# Refining a minibinder against a DUF3006 protein

The target is a DUF3006 domain-containing protein from Bacillota.

Target sequence: MKKYIIDRFEDIYAICEQEDQSFLHILRSKLPECIKEGDCIIEKEDGTFSIDVNEKLEREHRIREKMNHLFE

Starting binder: SRRERLRRAFEQIARIARRAVAGDPRMRRIVERFLVELESMLRRGQRQSAKTLLALFHGRVPARHKPAFAEAQRFLQ

A model of the two together, with the target as the first chain:
């Protein structure tokens, strides 16, 4: 499964970050209506997309740990 | 380009942050470490991760510095 982060919206597209630092344009109609910038999404093998809340929480946790270490 | 816009955003954030903590030696050291991480994220195009790092950093800095870091967040919108 491929994972992406929603960077922004342009017209009918969501502009998504990939792990190789390239960007993917996904039709907003293919994404859940509640989708927002910063959401993590997974592309399933059948080509459908869903929000990955666990991945978003794990990323936020890693970033918080990085931030906390700055104050040590 | 997008990378150039992120680089310019980083430069503005760094300017604001350094100015805010110029008279605070401990915060100067912390801010320089923060800026290394932020720049690394932005060079990789990771604007959303950078926004999260900056928001968390804003929440952690002493109250006297919070306005500057709130202003800095605007450059990553």
């Amino acid at each position: 499964m491929k994972k992406y982060i929603i960077d922004r919206f342009e017209d009918i597209y969501a502009i998504c970050e990939q792990e190789d630092q390239s960007f993917l344009h996904i039709l907003r109609s293919k994404l859940p209506e509640c989708i927002k910038e910063g959401d993590c999404i997974i592309e399933k093998e059948d080509g459908t997309f869903s929000i990955d809340v666990n991945e978003k929480l794990e990323r936020e946790h890693r970033i918080r740990e990085k931030m906390n270490h700055l104050f040590e | 380009s997008r990378r150039e816009r992120l680089r310019r955003a980083f430069e503005q954030i760094a300017r604001i942050a350094r100015r805010a903590v110029a008279g605070d030696p401990r915060m100067r050291r912390i801010v320089e470490r923060f800026l290394v991480e932020l720049e690394s994220m932005l060079r990789r195009g990771q604007r959303q991760s950078a926004k999260t790092l900056l928001a968390l950093f804003h929440g952690r800095v002493p109250a006297r510095h919070k306005p500057a870091f709130a202003e800095a967040q605007r450059f990553l919108q």

All structures and outcomes here are computed, and none is measured.

## Trial 1: L53Y

The starting binder is our first parent. L53Y replaces a leucine in its third helix that rests against target I63 and M67. The model says the interface keeps about the same strength, so the parent stays. Tyrosine also reaches target K66 and L70, but binder M27 loses target F71, which may offset the wider coverage.

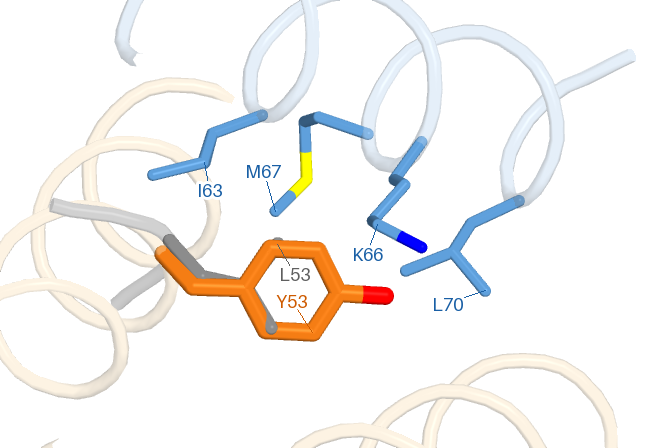
L53Y beside target I63, K66, M67 and L70, with the old side chain gray, the new one orange and target residues blue. Each close-up shows one of several predicted models, with close polar atoms joined by dashes; the discussion ignores those that don't recur across predictions.

## Trial 2: F57M

One turn along, binder F57 touches target M67, L70 and F71. F57M seems to leave predicted affinity intact and is not kept. Methionine gives up target L70 while binder F34 picks up target M67, suggesting that neighbouring hydrophobic residues can compensate for one another.

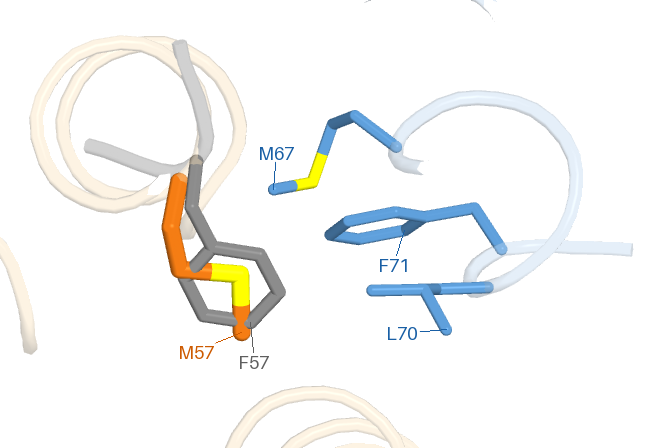
F57M with target M67, L70 and F71.

## Trial 3: L53F

L53F returns to the leucine lying on target I63 and M67. The computed binding call is no change, and leucine remains. Phenylalanine repeats tyrosine's trade, adding target K66 and L70 as binder M27 leaves target F71. The hydroxyl apparently matters little.

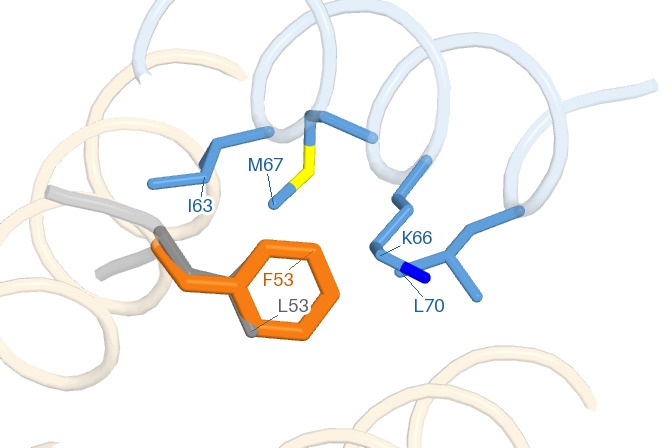
L53F with target I63, K66, M67 and L70.

## Trial 4: E37M and T52R

Binder E37 forms a salt bridge with target K66, and binder T52 touches target I63. The E37M/T52R variant is predicted to bind more tightly and becomes the parent.

M37 exchanges the salt bridge for nonpolar contact spanning target K66 and L70. R52 keeps target I63 and pairs with E60, despite the target's positive R64 nearby. Binder Q48 also gains a hydrogen bond to target E37. Either substitution, or both, could account for the gain.

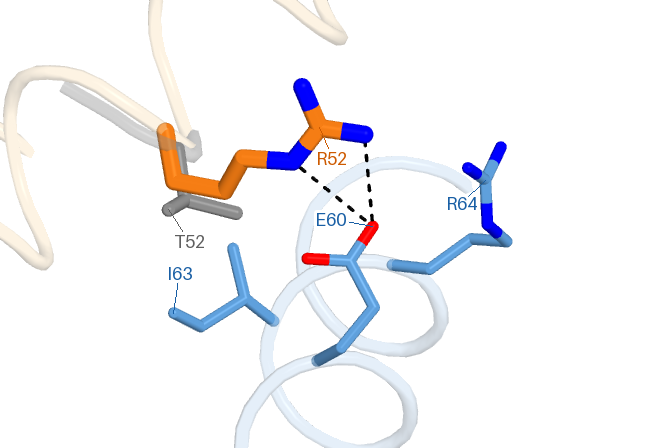
T52R with target E60, I63 and R64.

## Trial 5: R60L

Binder R60, in helix 3, lies across target M67 and F71 and hydrogen-bonds to N68. For the R60L variant, predicted affinity declines sharply, so arginine stays. Leucine preserves the packing but cannot bond to target N68. The position may need polar character, although this trial cannot show that the particular bond is essential.

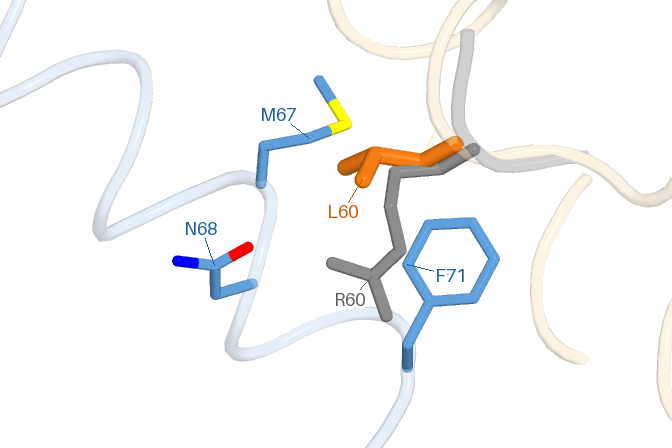
R60L with target M67, N68 and F71.

## Trial 6: G45H, Q48K and K51R

Binder G45, in a loop, grazes target E17 and F23. In helix 3, Q48 touches target I5 and G38 and hydrogen-bonds to target E37 and the D7 backbone, while binder K51 pairs with that same E37. The combined change hurts predicted binding badly and is discarded.

H45 finds no stable partner, and R51 keeps the existing salt bridge. K48 pairs with target D7 and E37 but leaves I5 and G38, while binder R2 loses its bridge to D7. The added charge may be poor compensation for a close fit.

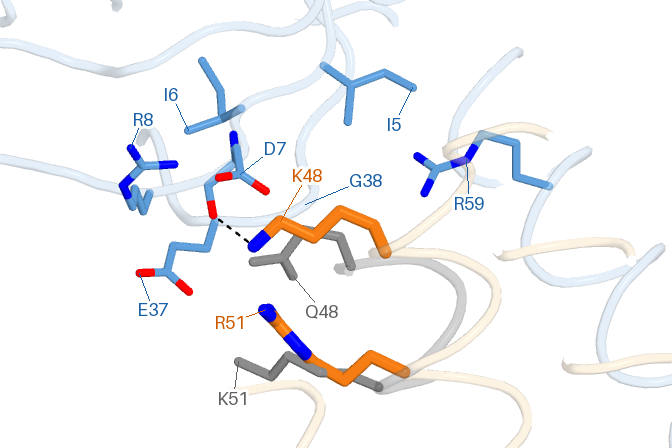
Q48K and K51R with target I5, D7, E37 and G38.

## Trial 7: S49D and Q77R

Binder S49, in helix 3, only brushes target I63, and the binder's terminal Q77 has no lasting contact. The model says S49D with Q77R weakens the interface, so the parent is unchanged. D49 pairs with target R59 and rests on I63, while R77 remains unengaged. These contacts do not explain the loss.

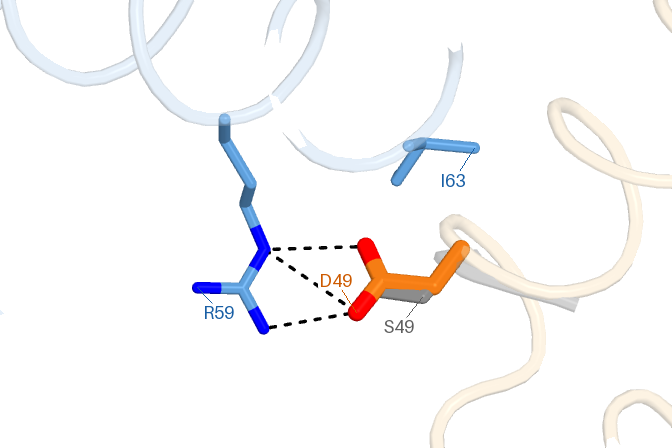
S49D with target R59 and I63.

## Trial 8: Q46P

Binder Q46, in the loop between helices 2 and 3, makes glancing contact with target E17 and Q21. Q46P seems to enhance predicted affinity and is carried forward.

Proline settles against target I5 and R59, and binder R43 and R44 gain backbone hydrogen bonds to target Q21, although some bonds to target D7 disappear. Its ring restricts the backbone, which may hold the loop in a shape that suits this surface.

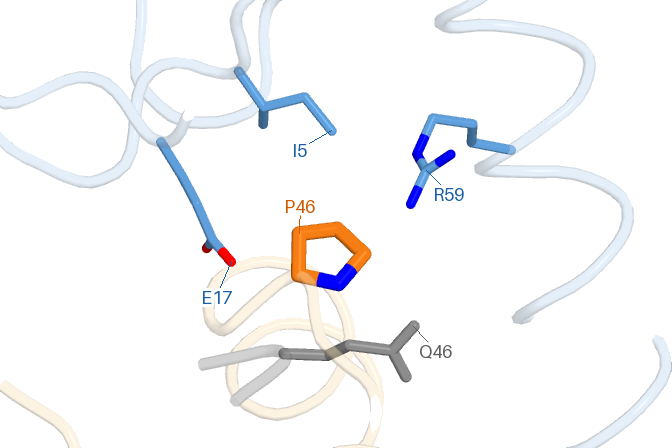
Q46P with target I5, E17 and R59, the old binder overlaid on the new pose.

## Trial 9: S49D, L53F and Q77R

In this parent, S49 skims target R59 and I63, L53 touches target I63 and M67, and Q77 is free. The computed binding call for S49D, L53F and Q77R together is a gain, and all three enter the parent.

D49 pairs with target R59, F53 spans target I63, K66, M67 and L70, and R77 now bridges to target E37. These substitutions brought no benefit earlier. Their combination or the P46 loop may make the difference, a reminder to judge a substitution in its context.

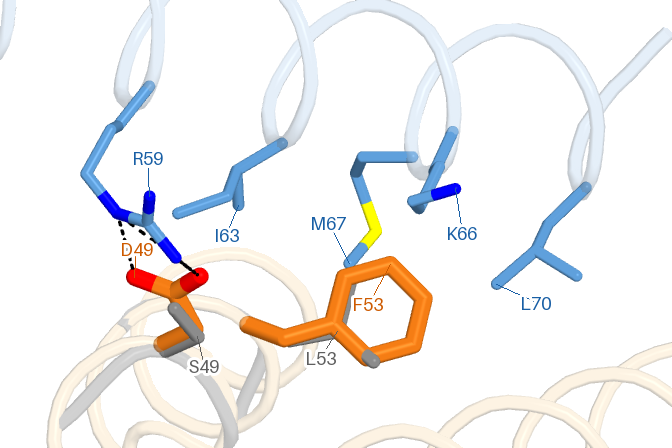
L53F and S49D with target R59, I63, K66, M67 and L70.

## Trial 10: M41R and D49N

Binder M41, in helix 2, lightly touches target I63 and K66, while binder D49 pairs with target R59. The M41R/D49N variant is predicted to bind far less tightly than the parent and is dropped. Its placement is too uncertain to read contacts from. Plausibly, adding a positive charge and removing a negative one is costly opposite target R59 and K66.

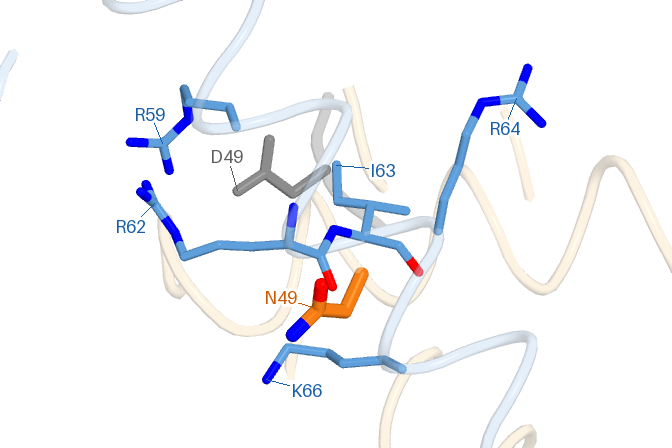
D49N with target R59, R62, I63, R64 and K66, the variant overlaid on the parent's pose.

## Trial 11: R43Y and P46L

Binder R43 has a backbone hydrogen bond to target Q21, and binder P46 sits against target I5 and R59. For the R43Y/P46L variant, modelled affinity falls steeply, and the parent stands. Y43 hardly reaches target Q21, while L46 touches target I5 and E17 but leaves R59. Losing proline's rigidity may unsettle the loop, though R43Y could also contribute.

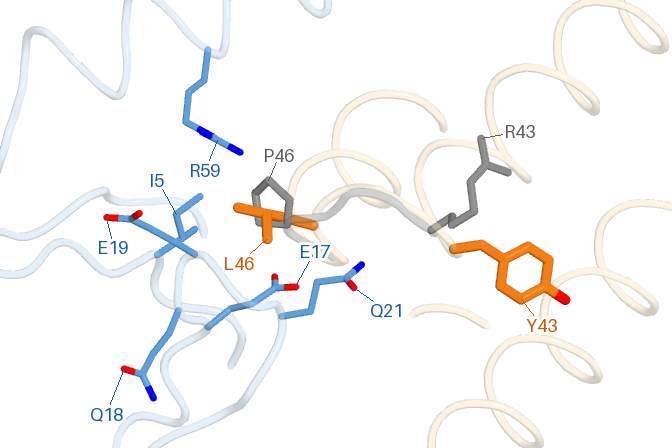
P46L and R43Y with target I5, E17, Q21 and R59.

## Trial 12: R52S, L56K and R60Q

Along binder helix 3, R52 pairs with target E60, L56 rests on target R64 and M67, and R60 bonds to target N68. The triple change hurts predicted binding and is set aside. S52 loses the salt bridge, K56 touches only target I63, and Q60 keeps its packing without the hydrogen bond. Lysine probably suits the positive and hydrophobic surface poorly, but its share of the loss is unknown.

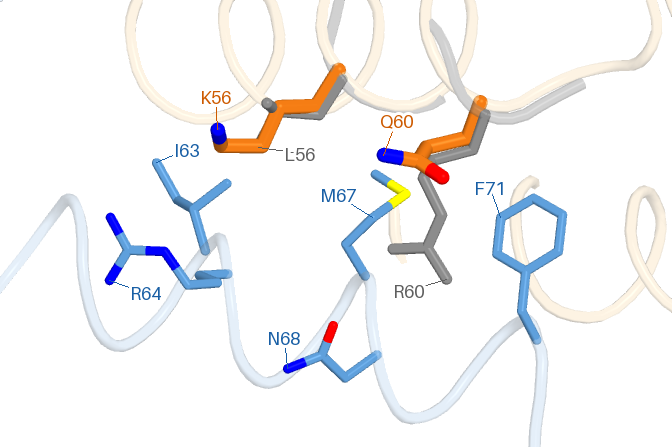
R60Q and L56K with target I63, R64, M67, N68 and F71.

## Trial 13: F34Y, R47M and R77K

Binder F34 touches target L70, R47 pairs with target D7 and leans on F23, and R77 pairs with target E37. The model says these substitutions weaken the interface, so none is kept. Y34 still touches target L70, but M47 retains only a backbone bond to target E17, and K77 disengages. The lost salt bridges offer a likely explanation.

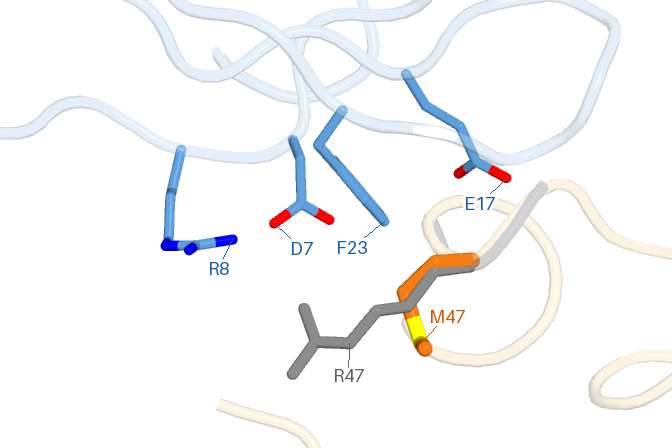
R47M with target D7, R8, E17 and F23.

## Trial 14: R60H

R60H revisits the arginine contacting target M67, N68 and F71. It seems to leave computed affinity intact, and the parent keeps arginine. Like leucine, histidine touches target M67 and F71 without bonding to N68, so that bond appears dispensable. Polarity or a flat side chain might separate histidine from leucine, but the contacts do not settle it.

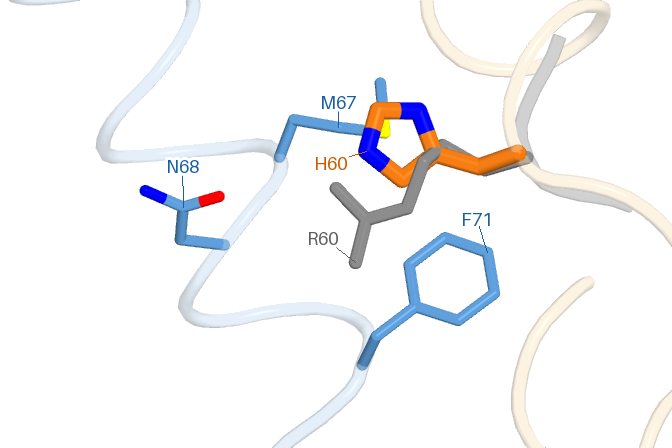
R60H with target M67, N68 and F71.

## Trial 15: M37V, F57L and Q73A

Binder M37 touches target K66, F57 covers target M67, L70 and F71, and Q73 in binder helix 4 has no regular partner. The predicted binding call for the trio is no change, leaving the parent in place. V37 makes only faint contact and L57 loses target L70. As with F57M, binder F34 gains target M67, perhaps compensating.

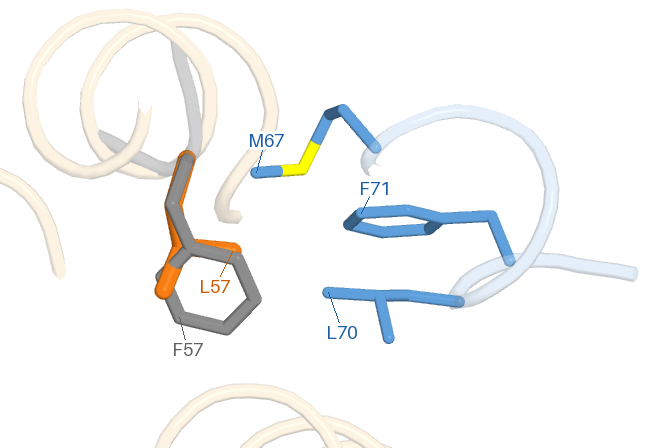
F57L with target M67, L70 and F71.

## Trial 16: R33I, R44Y and D49K

In binder helix 2, R33 hydrogen-bonds to the backbone of target H69 and L70, and R44 has a backbone bond to target Q21. Binder D49 pairs with target R59. The triple variant is expected to bind much less tightly than the parent and is rejected.

All those polar links vanish, though I33 still touches target L70 and K49 touches target I63. Isoleucine cannot cap the end of the target helix as arginine can, and lysine may repel target R59.

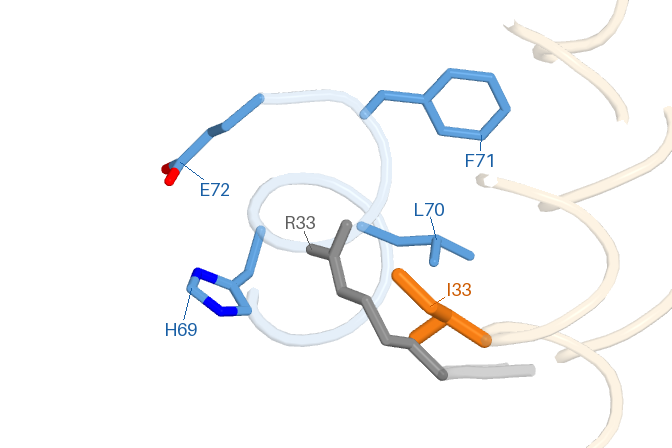
R33I with target H69, L70, F71 and E72.

## Trial 17: P46F

P46F replaces the loop proline nestled against target I5 and R59. The change greatly hurts predicted binding, and proline stays. Phenylalanine adds target Y4, E17, Q18 and E19, but binder R47 and Q48 lose packing against target D7 and G38, respectively. As with P46L, loop shape may matter more than extra bulk.

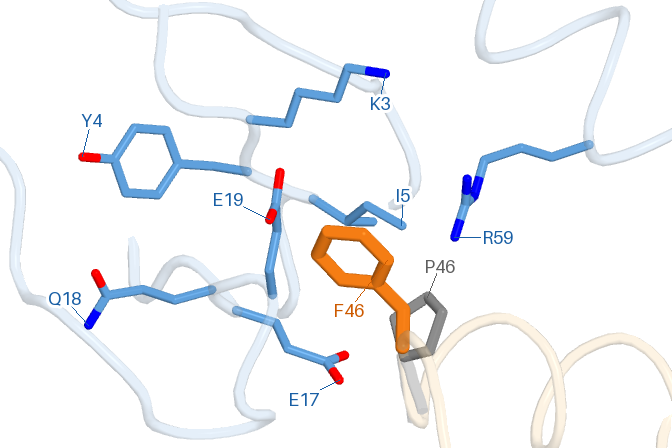
P46F with target Y4, I5, E17, Q18, E19 and R59.

## The final design

The best design comes from trial 9. It carries E37M, Q46P, S49D, T52R, L53F and Q77R, has a confidently modelled interface, and is predicted to bind far better than the start.

Final sequence: SRRERLRRAFEQIARIARRAVAGDPRMRRIVERFLVMLESMLRRGPRQDAKRFLALFHGRVPARHKPAFAEAQRFLR

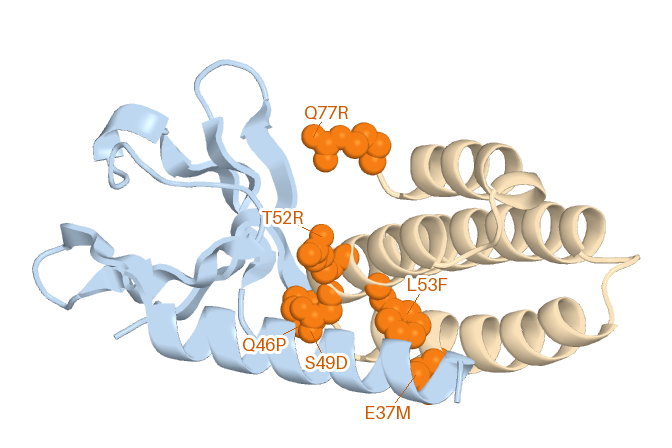
The final complex, with the target pale blue, the binder pale orange and side chains that differ from the start as orange spheres.

## What this target wants

The predictions favor hydrophobic cover for target I63, M67, L70 and F71, supplied by binder I30, F34, F53, L56 and F57. Position 57 also tolerates methionine or leucine. Beside this patch, binder position 60 accepts arginine or histidine, and in the loop, proline at 46 is the clearest individual gain.

They also favor complementary polar groups, although that evidence comes from combined substitutions. Binder R47, R52 and R77 meet target D7, E60 and E37, respectively, and binder R33 bonds to the end of the target helix. Binder D49 meets target R59, but appears in an improved design only alongside P46 and F53.

In the binder, the predictions argue against large hydrophobic replacements for P46 and against leucine at 60. Less certainly, they discourage positive charge at 41, 48, 49 and 56, and stripping away the arginines at 33, 47 and 52.